# Substitutions in a nanobody against a YCII-related domain-containing protein

The target was a YCII-related domain-containing protein from Actinomycetes.

Target sequence: MQYLISVIDNRTGSSTADEDAAIDAFNEQLVAGGHWVFAGGLSAPSDATVIDARGDGEPIFTDGPYLESKEHMAGFWVFEAPDLDVALKLAAAASKACNRRLEVRPFL

Starting nanobody, numbered sequentially along the chain: QVQLQESGGGLVQSGGSLRLSCAASRNDVRIIYLGWYRQAPGNQRELVASITSSGSTDYVDSVKGRFTISRDIAENTVYLQMNSLNPEDTAVYYCKGLLRFRGINDMYWGKGTQVTVSS

Folding the sequences together gives this model.
Amino acid sequence: MQYLISVIDNRTGSSTADEDAAIDAFNEQLVAGGHWVFAGGLSAPSDATVIDARGDGEPIFTDGPYLESKEHMAGFWVFEAPDLDVALKLAAAASKACNRRLEVRPFL
Amino acid sequence: QVQLQESGGGLVQSGGSLRLSCAASRNDVRIIYLGWYRQAPGNQRELVASITSSGSTDYVDSVKGRFTISRDIAENTVYLQMNSLNPEDTAVYYCKGLLRFRGINDMYWGKGTQVTVSS
């Protein structure tokens, strides 16, 4: 079963060299344990575009994030894990490695 | 596009040596972890050797003492030195790596290189 792990931050591109090394080691452990699916960093919320094409009118394109907030999703992992207990243990290790708060959400 | 490319395969006599290379197609790609795998006809693909970003290595028992995995950070290349080859080492050899490119971390396979060891 797969889980989305959202990295919560108030800045973009702010990781230190020590944090980058810890993230690499954690990612190696995900691969070795069979938990690796995908991961990435995201650009700043100012690079976002909201698109609303619901209904019969013309599509609306709005610059910026869908929610004005001091915190945003700065990056993510997708974990493969047998259950939520394993996913949460992996997420705790990820949080230590990246030195950020995370949100864990199961895929449907 | 990001790709891994193997080279150095070929035909060699029993007891001989080969050196395989695996390189990323771009210089702006970071190799985080890389493993060499092999697949003989009719068999599943098996891990042979791996190397981490810190330089730690691991080997399957059947190749320990004969194979050496190494990396050249400047050339962005991972090597597999294969010594004392025997016919049981005949296989297609693949590299598989965890790569970082422009914020994306993902696993990539190479296309494979044939190694044939004659008796």

All structures and effects described here were predicted by computation, and none was checked by experiment.

Variant 1. With N to I at position 105, in CDR3, the nanobody was predicted to bind the target more tightly. N105 had rested against the target's W36 and A39 and made a backbone-to-backbone hydrogen bond with A39, and I105 kept all of this. A hydrophobic side chain probably suited that nonpolar surface better than an amide did. The gain came even though the binder's R100 lost its salt bridge to the target's D24, and this variant became the working design.

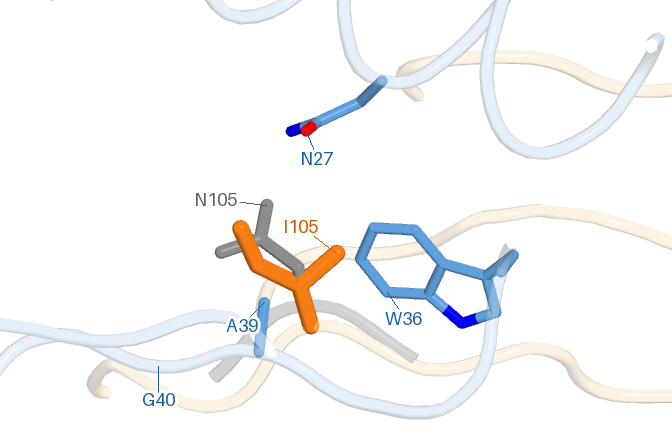
N to I at position 105, with the old side chain in gray, the new one in orange and target residues N27, W36, A39 and G40 in blue. Only one of the repeated predictions is pictured each time, with dashes for its possible hydrogen bonds; the text follows the consensus of the predictions, so the two can differ.

Variant 2. The thing to know about G to E at position 103 is that it greatly weakened the predicted interaction. In the working design, this CDR3 glycine made a backbone hydrogen bond with G41, on a strand of the target. The glutamate variant could not be placed reliably, so its contacts gave no explanation, although a long, charged side chain may be hard to accommodate where two backbones meet.

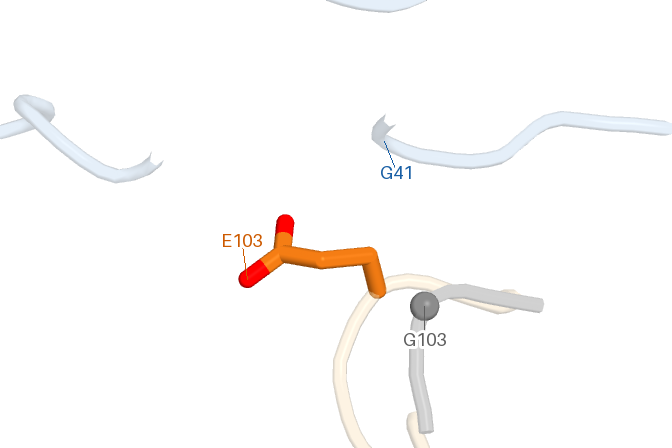
G to E at position 103, shown with the target's G41.

Variant 3. Changing M to L at position 107, also in CDR3, gave a binder expected to be tighter than the working design. The methionine had been in contact with the target's V31, whereas leucine reached both V31 and W36, and the neighboring binder residue D106 gained a hydrogen bond to W36. The branched, less flexible leucine may have seated this part of the loop better against the hydrophobic patch. L107 was carried forward alongside I105.

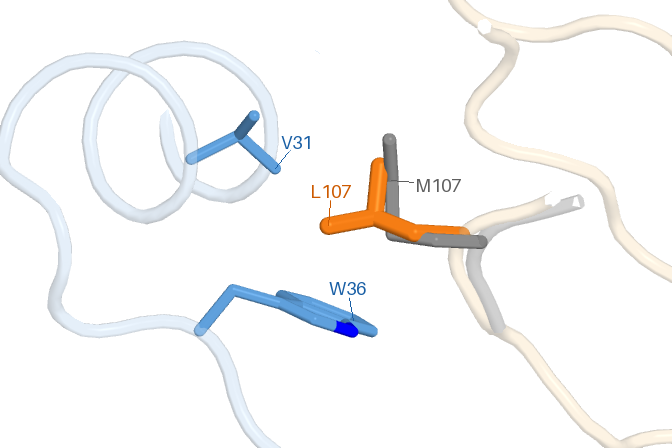
M to L at position 107, shown with the target's V31 and W36.

Variant 4. With G to S at position 103, the nanobody bound less tightly in the model. Serine kept the backbone hydrogen bond to the target's G41, and even added another hydrogen bond and some packing there. Elsewhere, however, the binder's S53 lost contact with the target's D24, and its I105 no longer packed against A39. Making room for a side chain may have shifted the binder enough to outweigh the local gains, and glycine was retained.

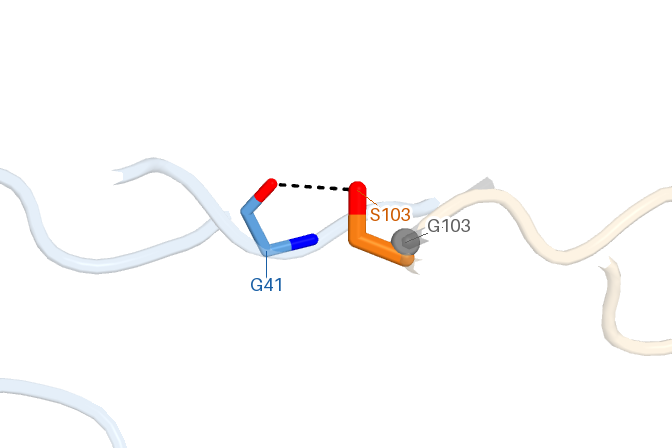
G to S at position 103, shown with the target's G41.

Variant 5. The substitution of G to E at position 103, repeated now that L107 was present, sharply weakened the computed interaction. This time the glutamate could be placed, lying against the target's G41 with the backbone hydrogen bond intact. As with serine, the binder's S53 and I105 lost their packing against the target's D24 and A39, respectively. That shared pattern suggested that the loop depended on glycine's small size or backbone freedom.

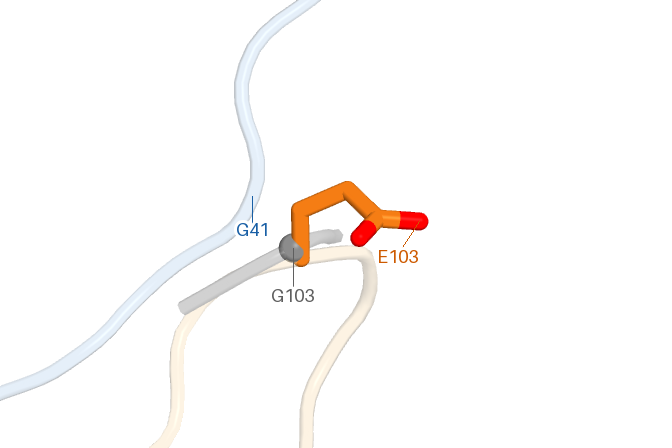
G to E at position 103, drawn with target residue G41.

Variant 6. The variant with I to L at position 32, in CDR1, was predicted to be a much looser binder than the working design. I32 had leaned on D24 in the target's helix, while leucine only grazed D24 and E28. The hydrogen bond from the binder's D106 to the target's W36 also disappeared. Since the two side chains are equal in size and similarly hydrophobic, the difference probably lay in shape, with isoleucine branching closer to the backbone.

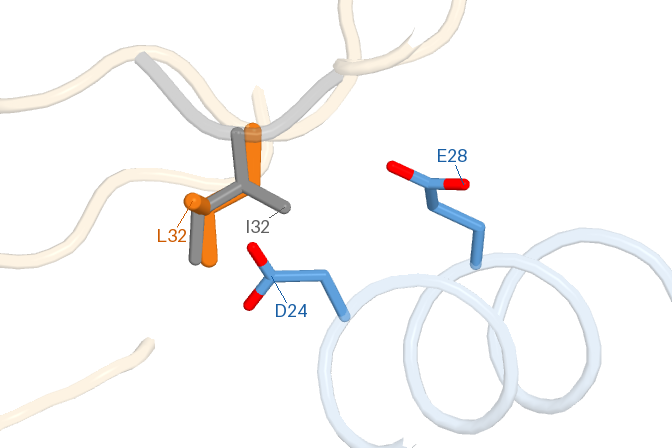
I to L at position 32, shown with the target's D24 and E28.

Variant 7. With S to D at position 53, in CDR2, the nanobody was expected to bind far less tightly. The serine had touched the target's D24 and held E28 through both backbone and side-chain hydrogen bonds. No dependable arrangement emerged for the aspartate variant. The plausible reading was that replacing a hydroxyl donor with a carboxylate put negative charge beside two acidic target residues.

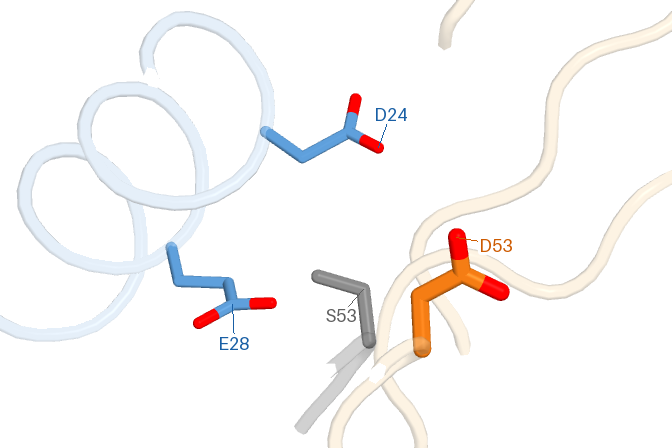
S to D at position 53, shown with the target's D24 and E28.

Variant 8. The main point about Y to K at position 33, in CDR1, is that it made the modelled interaction much weaker. Both side chains lay against the target's E28, but lysine formed no salt bridge with it, and the binder's S53 lost its contact with the target's D24. The broad aromatic ring seemed to offer support that a flexible chain could not, even one of complementary charge.

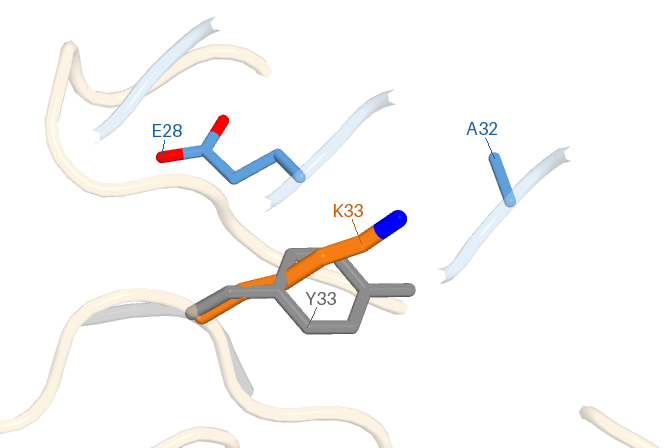
Y to K at position 33, shown with the target's E28 and A32.

Variant 9. Changing I to W at position 104, in CDR3, gave much looser predicted binding than the working design had. I104 had sat against the target's F38, between the binder positions that hydrogen-bond to the target's strand. The tryptophan variant's placement was too uncertain to interpret, though the indole may simply have been too bulky for this stretch.

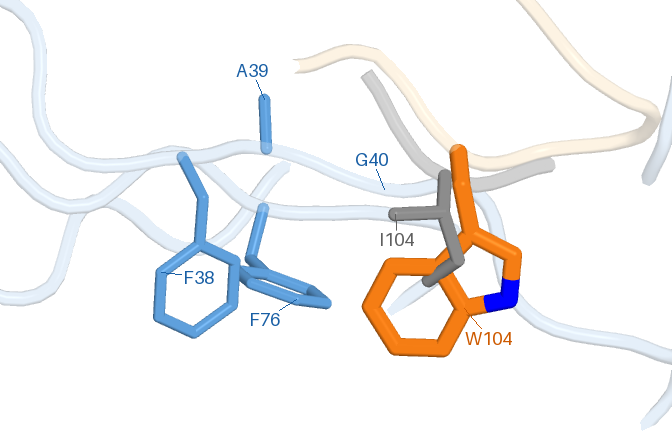
I to W at position 104, shown with the target's F38, A39, G40 and F76.

Variant 10. With I to F at position 104, the nanobody was computed to bind less tightly. Phenylalanine gave up the isoleucine's contact with the target's F38 and only brushed A39 and G40, while the binder's D106 also came away from F38. Taken with the tryptophan result, this suggested that a compact aliphatic side chain fitted beside F38 better than an aromatic ring. I104 stayed.

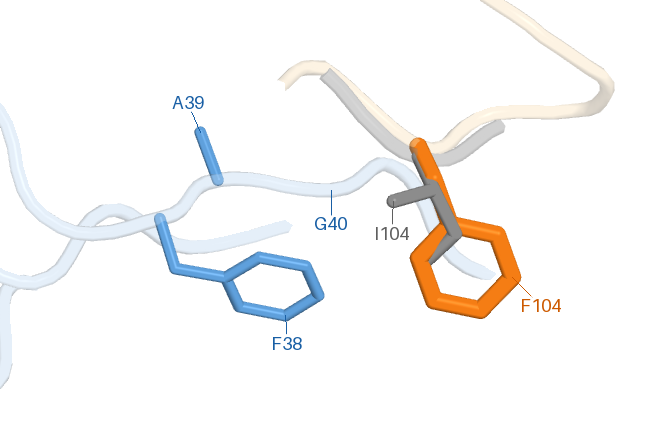
I to F at position 104, shown with the target's F38, A39 and G40.

Variant 11. The thing to note about I to M at position 32 is that it weakened the predicted interaction. Methionine preserved the contact with the target's D24, which may be why it cost less than leucine had. Even so, the binder's S53 slipped off D24 and its D106 lost the hydrogen bond to the target's W36. The stiffer isoleucine perhaps helped hold the wider interface in position.

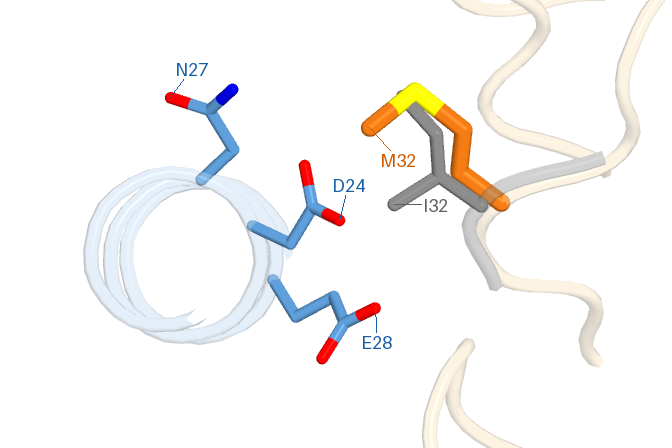
I to M at position 32, shown with the target's D24, N27 and E28.

Variant 12. The variant with R to K at position 100, in CDR3, was predicted to be a tighter binder than the working design. The arginine had lost its salt bridge in variant 1, and neither it nor the lysine made any persistent contact with the target. The contacts therefore did not explain the gain. K100 joined I105 and L107 in the working design.

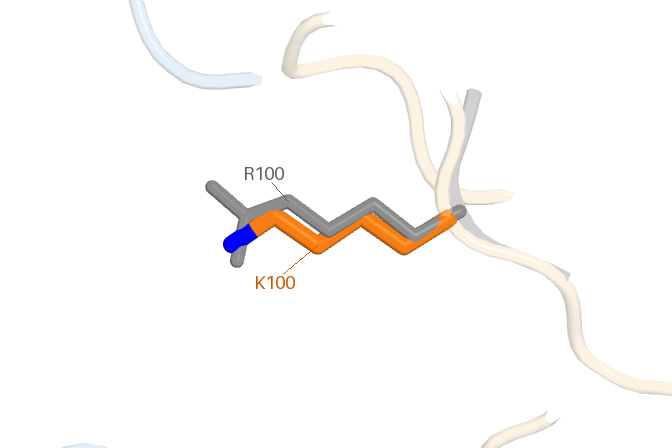
R to K at position 100, with no target residue near enough to be drawn.

Variant 13. With R to Q at position 30, in CDR1, the modelled nanobody held the target less tightly. R30 had formed a salt bridge with the target's D24, which the neutral, shorter glutamine scarcely reached. The binder's I32 also lost a contact it had been making with the target's E28. Loss of the charge pair was the likeliest cause, and arginine was kept.

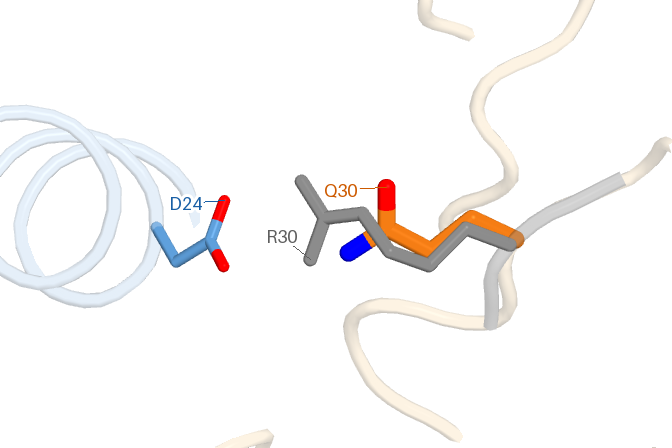
R to Q at position 30, shown with the target's D24.

Variant 14. The effect of I to F at position 32 was to weaken the computed interaction severely. Isoleucine had spanned the target's D24 and E28, whereas phenylalanine met only D24. The binder's Y33 picked up a contact with the target's V31, but its S53 lost the one with D24. The larger ring probably changed how CDR1 and CDR2 sat on the helix, again pointing to a site that favored isoleucine's shape.

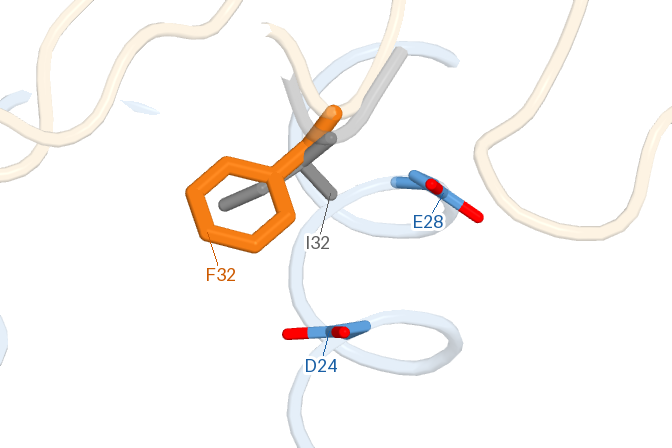
I to F at position 32, shown with the target's D24 and E28.

Variant 15. Changing D to V at position 106, in CDR3, produced a binder expected to be far looser than the working design. Valine still lay against the target's F38, but its side chain could not replace the aspartate's hydrogen bond to W36. A new contact between the binder's Y33 and the target's V31 did not make up the difference. Although flanked by hydrophobic residues, this position seemed to need a hydrogen-bond acceptor.

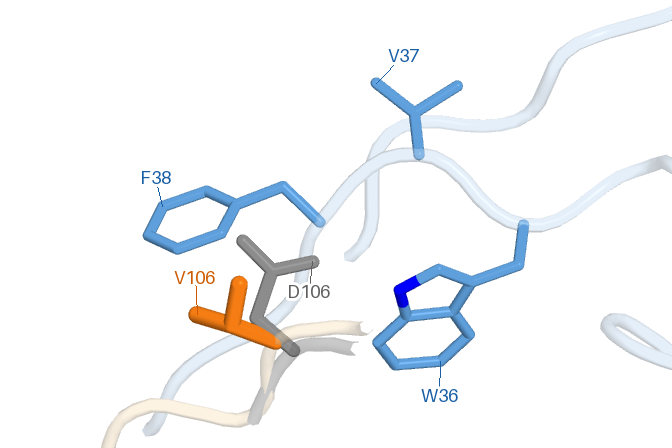
D to V at position 106, shown with the target's W36, V37 and F38.

Variant 16. With T to R at position 52, in CDR2, the nanobody was predicted to bind about as tightly as before. Arginine rested against the target's E28, as threonine had, without forming a salt bridge, and the binder's I32 lost its own contact with E28. Bringing a positive charge near this glutamate was apparently not enough to help, so the working design kept T52.

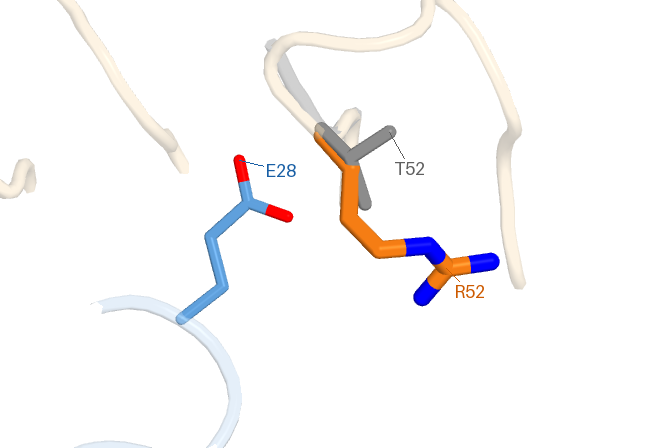
T to R at position 52, shown with the target's E28.

Variant 17. The thing to know about L to F at position 107 is that it greatly weakened the modelled interaction. Phenylalanine touched the target's V31 and W36 just as leucine had, but nearby binder residues suffered: L98 lost its contacts with the target's N27 and V31, and D106 lost its hydrogen bond to W36. The ring probably crowded a patch that leucine had filled more neatly than either methionine or phenylalanine.

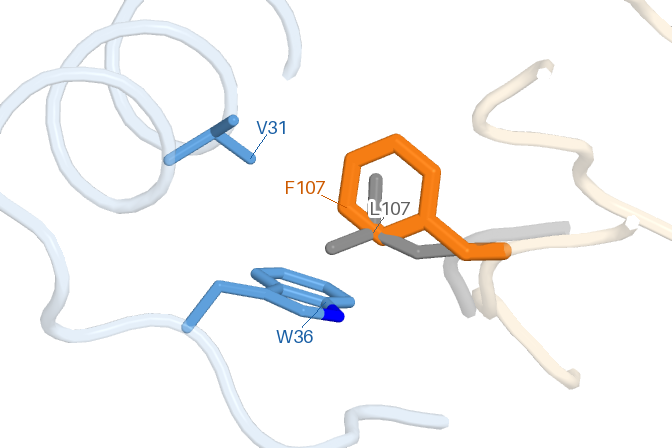
L to F at position 107, shown with the target's V31 and W36.

The best design overall was variant 12, which combined N to I at position 105, M to L at position 107 and R to K at position 100. It was predicted to bind far better than the starting nanobody, although confidence in its modelled interface was only moderate.

Final sequence: QVQLQESGGGLVQSGGSLRLSCAASRNDVRIIYLGWYRQAPGNQRELVASITSSGSTDYVDSVKGRFTISRDIAENTVYLQMNSLNPEDTAVYYCKGLLKFRGIIDLYWGKGTQVTVSS

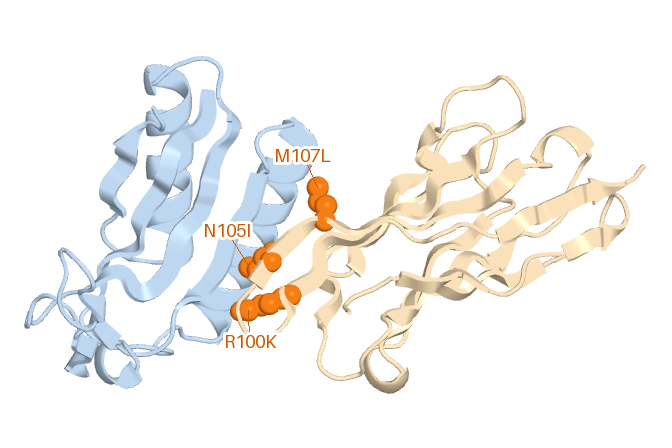
The whole final complex, with the target in pale blue, the binder in pale orange and the side chains that differ from the start as orange spheres.

Against this target, the predictions favored a binder whose CDR3 paired its backbone with the target's A39 and G41 and covered the hydrophobic surface of V31, W36 and F38. On the binder, that meant glycine at 103, branched aliphatic side chains in I104, I105 and L107, and an aspartate at 106 to hydrogen-bond with W36. The binder's L98 also shared this surface but was never varied, and lysine was preferred to arginine at 100 for no reason visible in the contacts.

Facing the acidic D24 and E28 of the target's helix, the predictions favored a salt-bridging arginine at 30, isoleucine's particular shape at 32, tyrosine at 33 and a small hydrogen-bond donor at 53, while position 52 tolerated threonine or arginine. They argued against adding a side chain at 103, placing aromatic rings at 32, 104 or 107, introducing an acid at 53 or lysine at 33, and removing the charged groups at 30 and 106. Keeping a residue's own contacts was not enough, since several variants did so and still lost predicted affinity along with contacts elsewhere in the interface.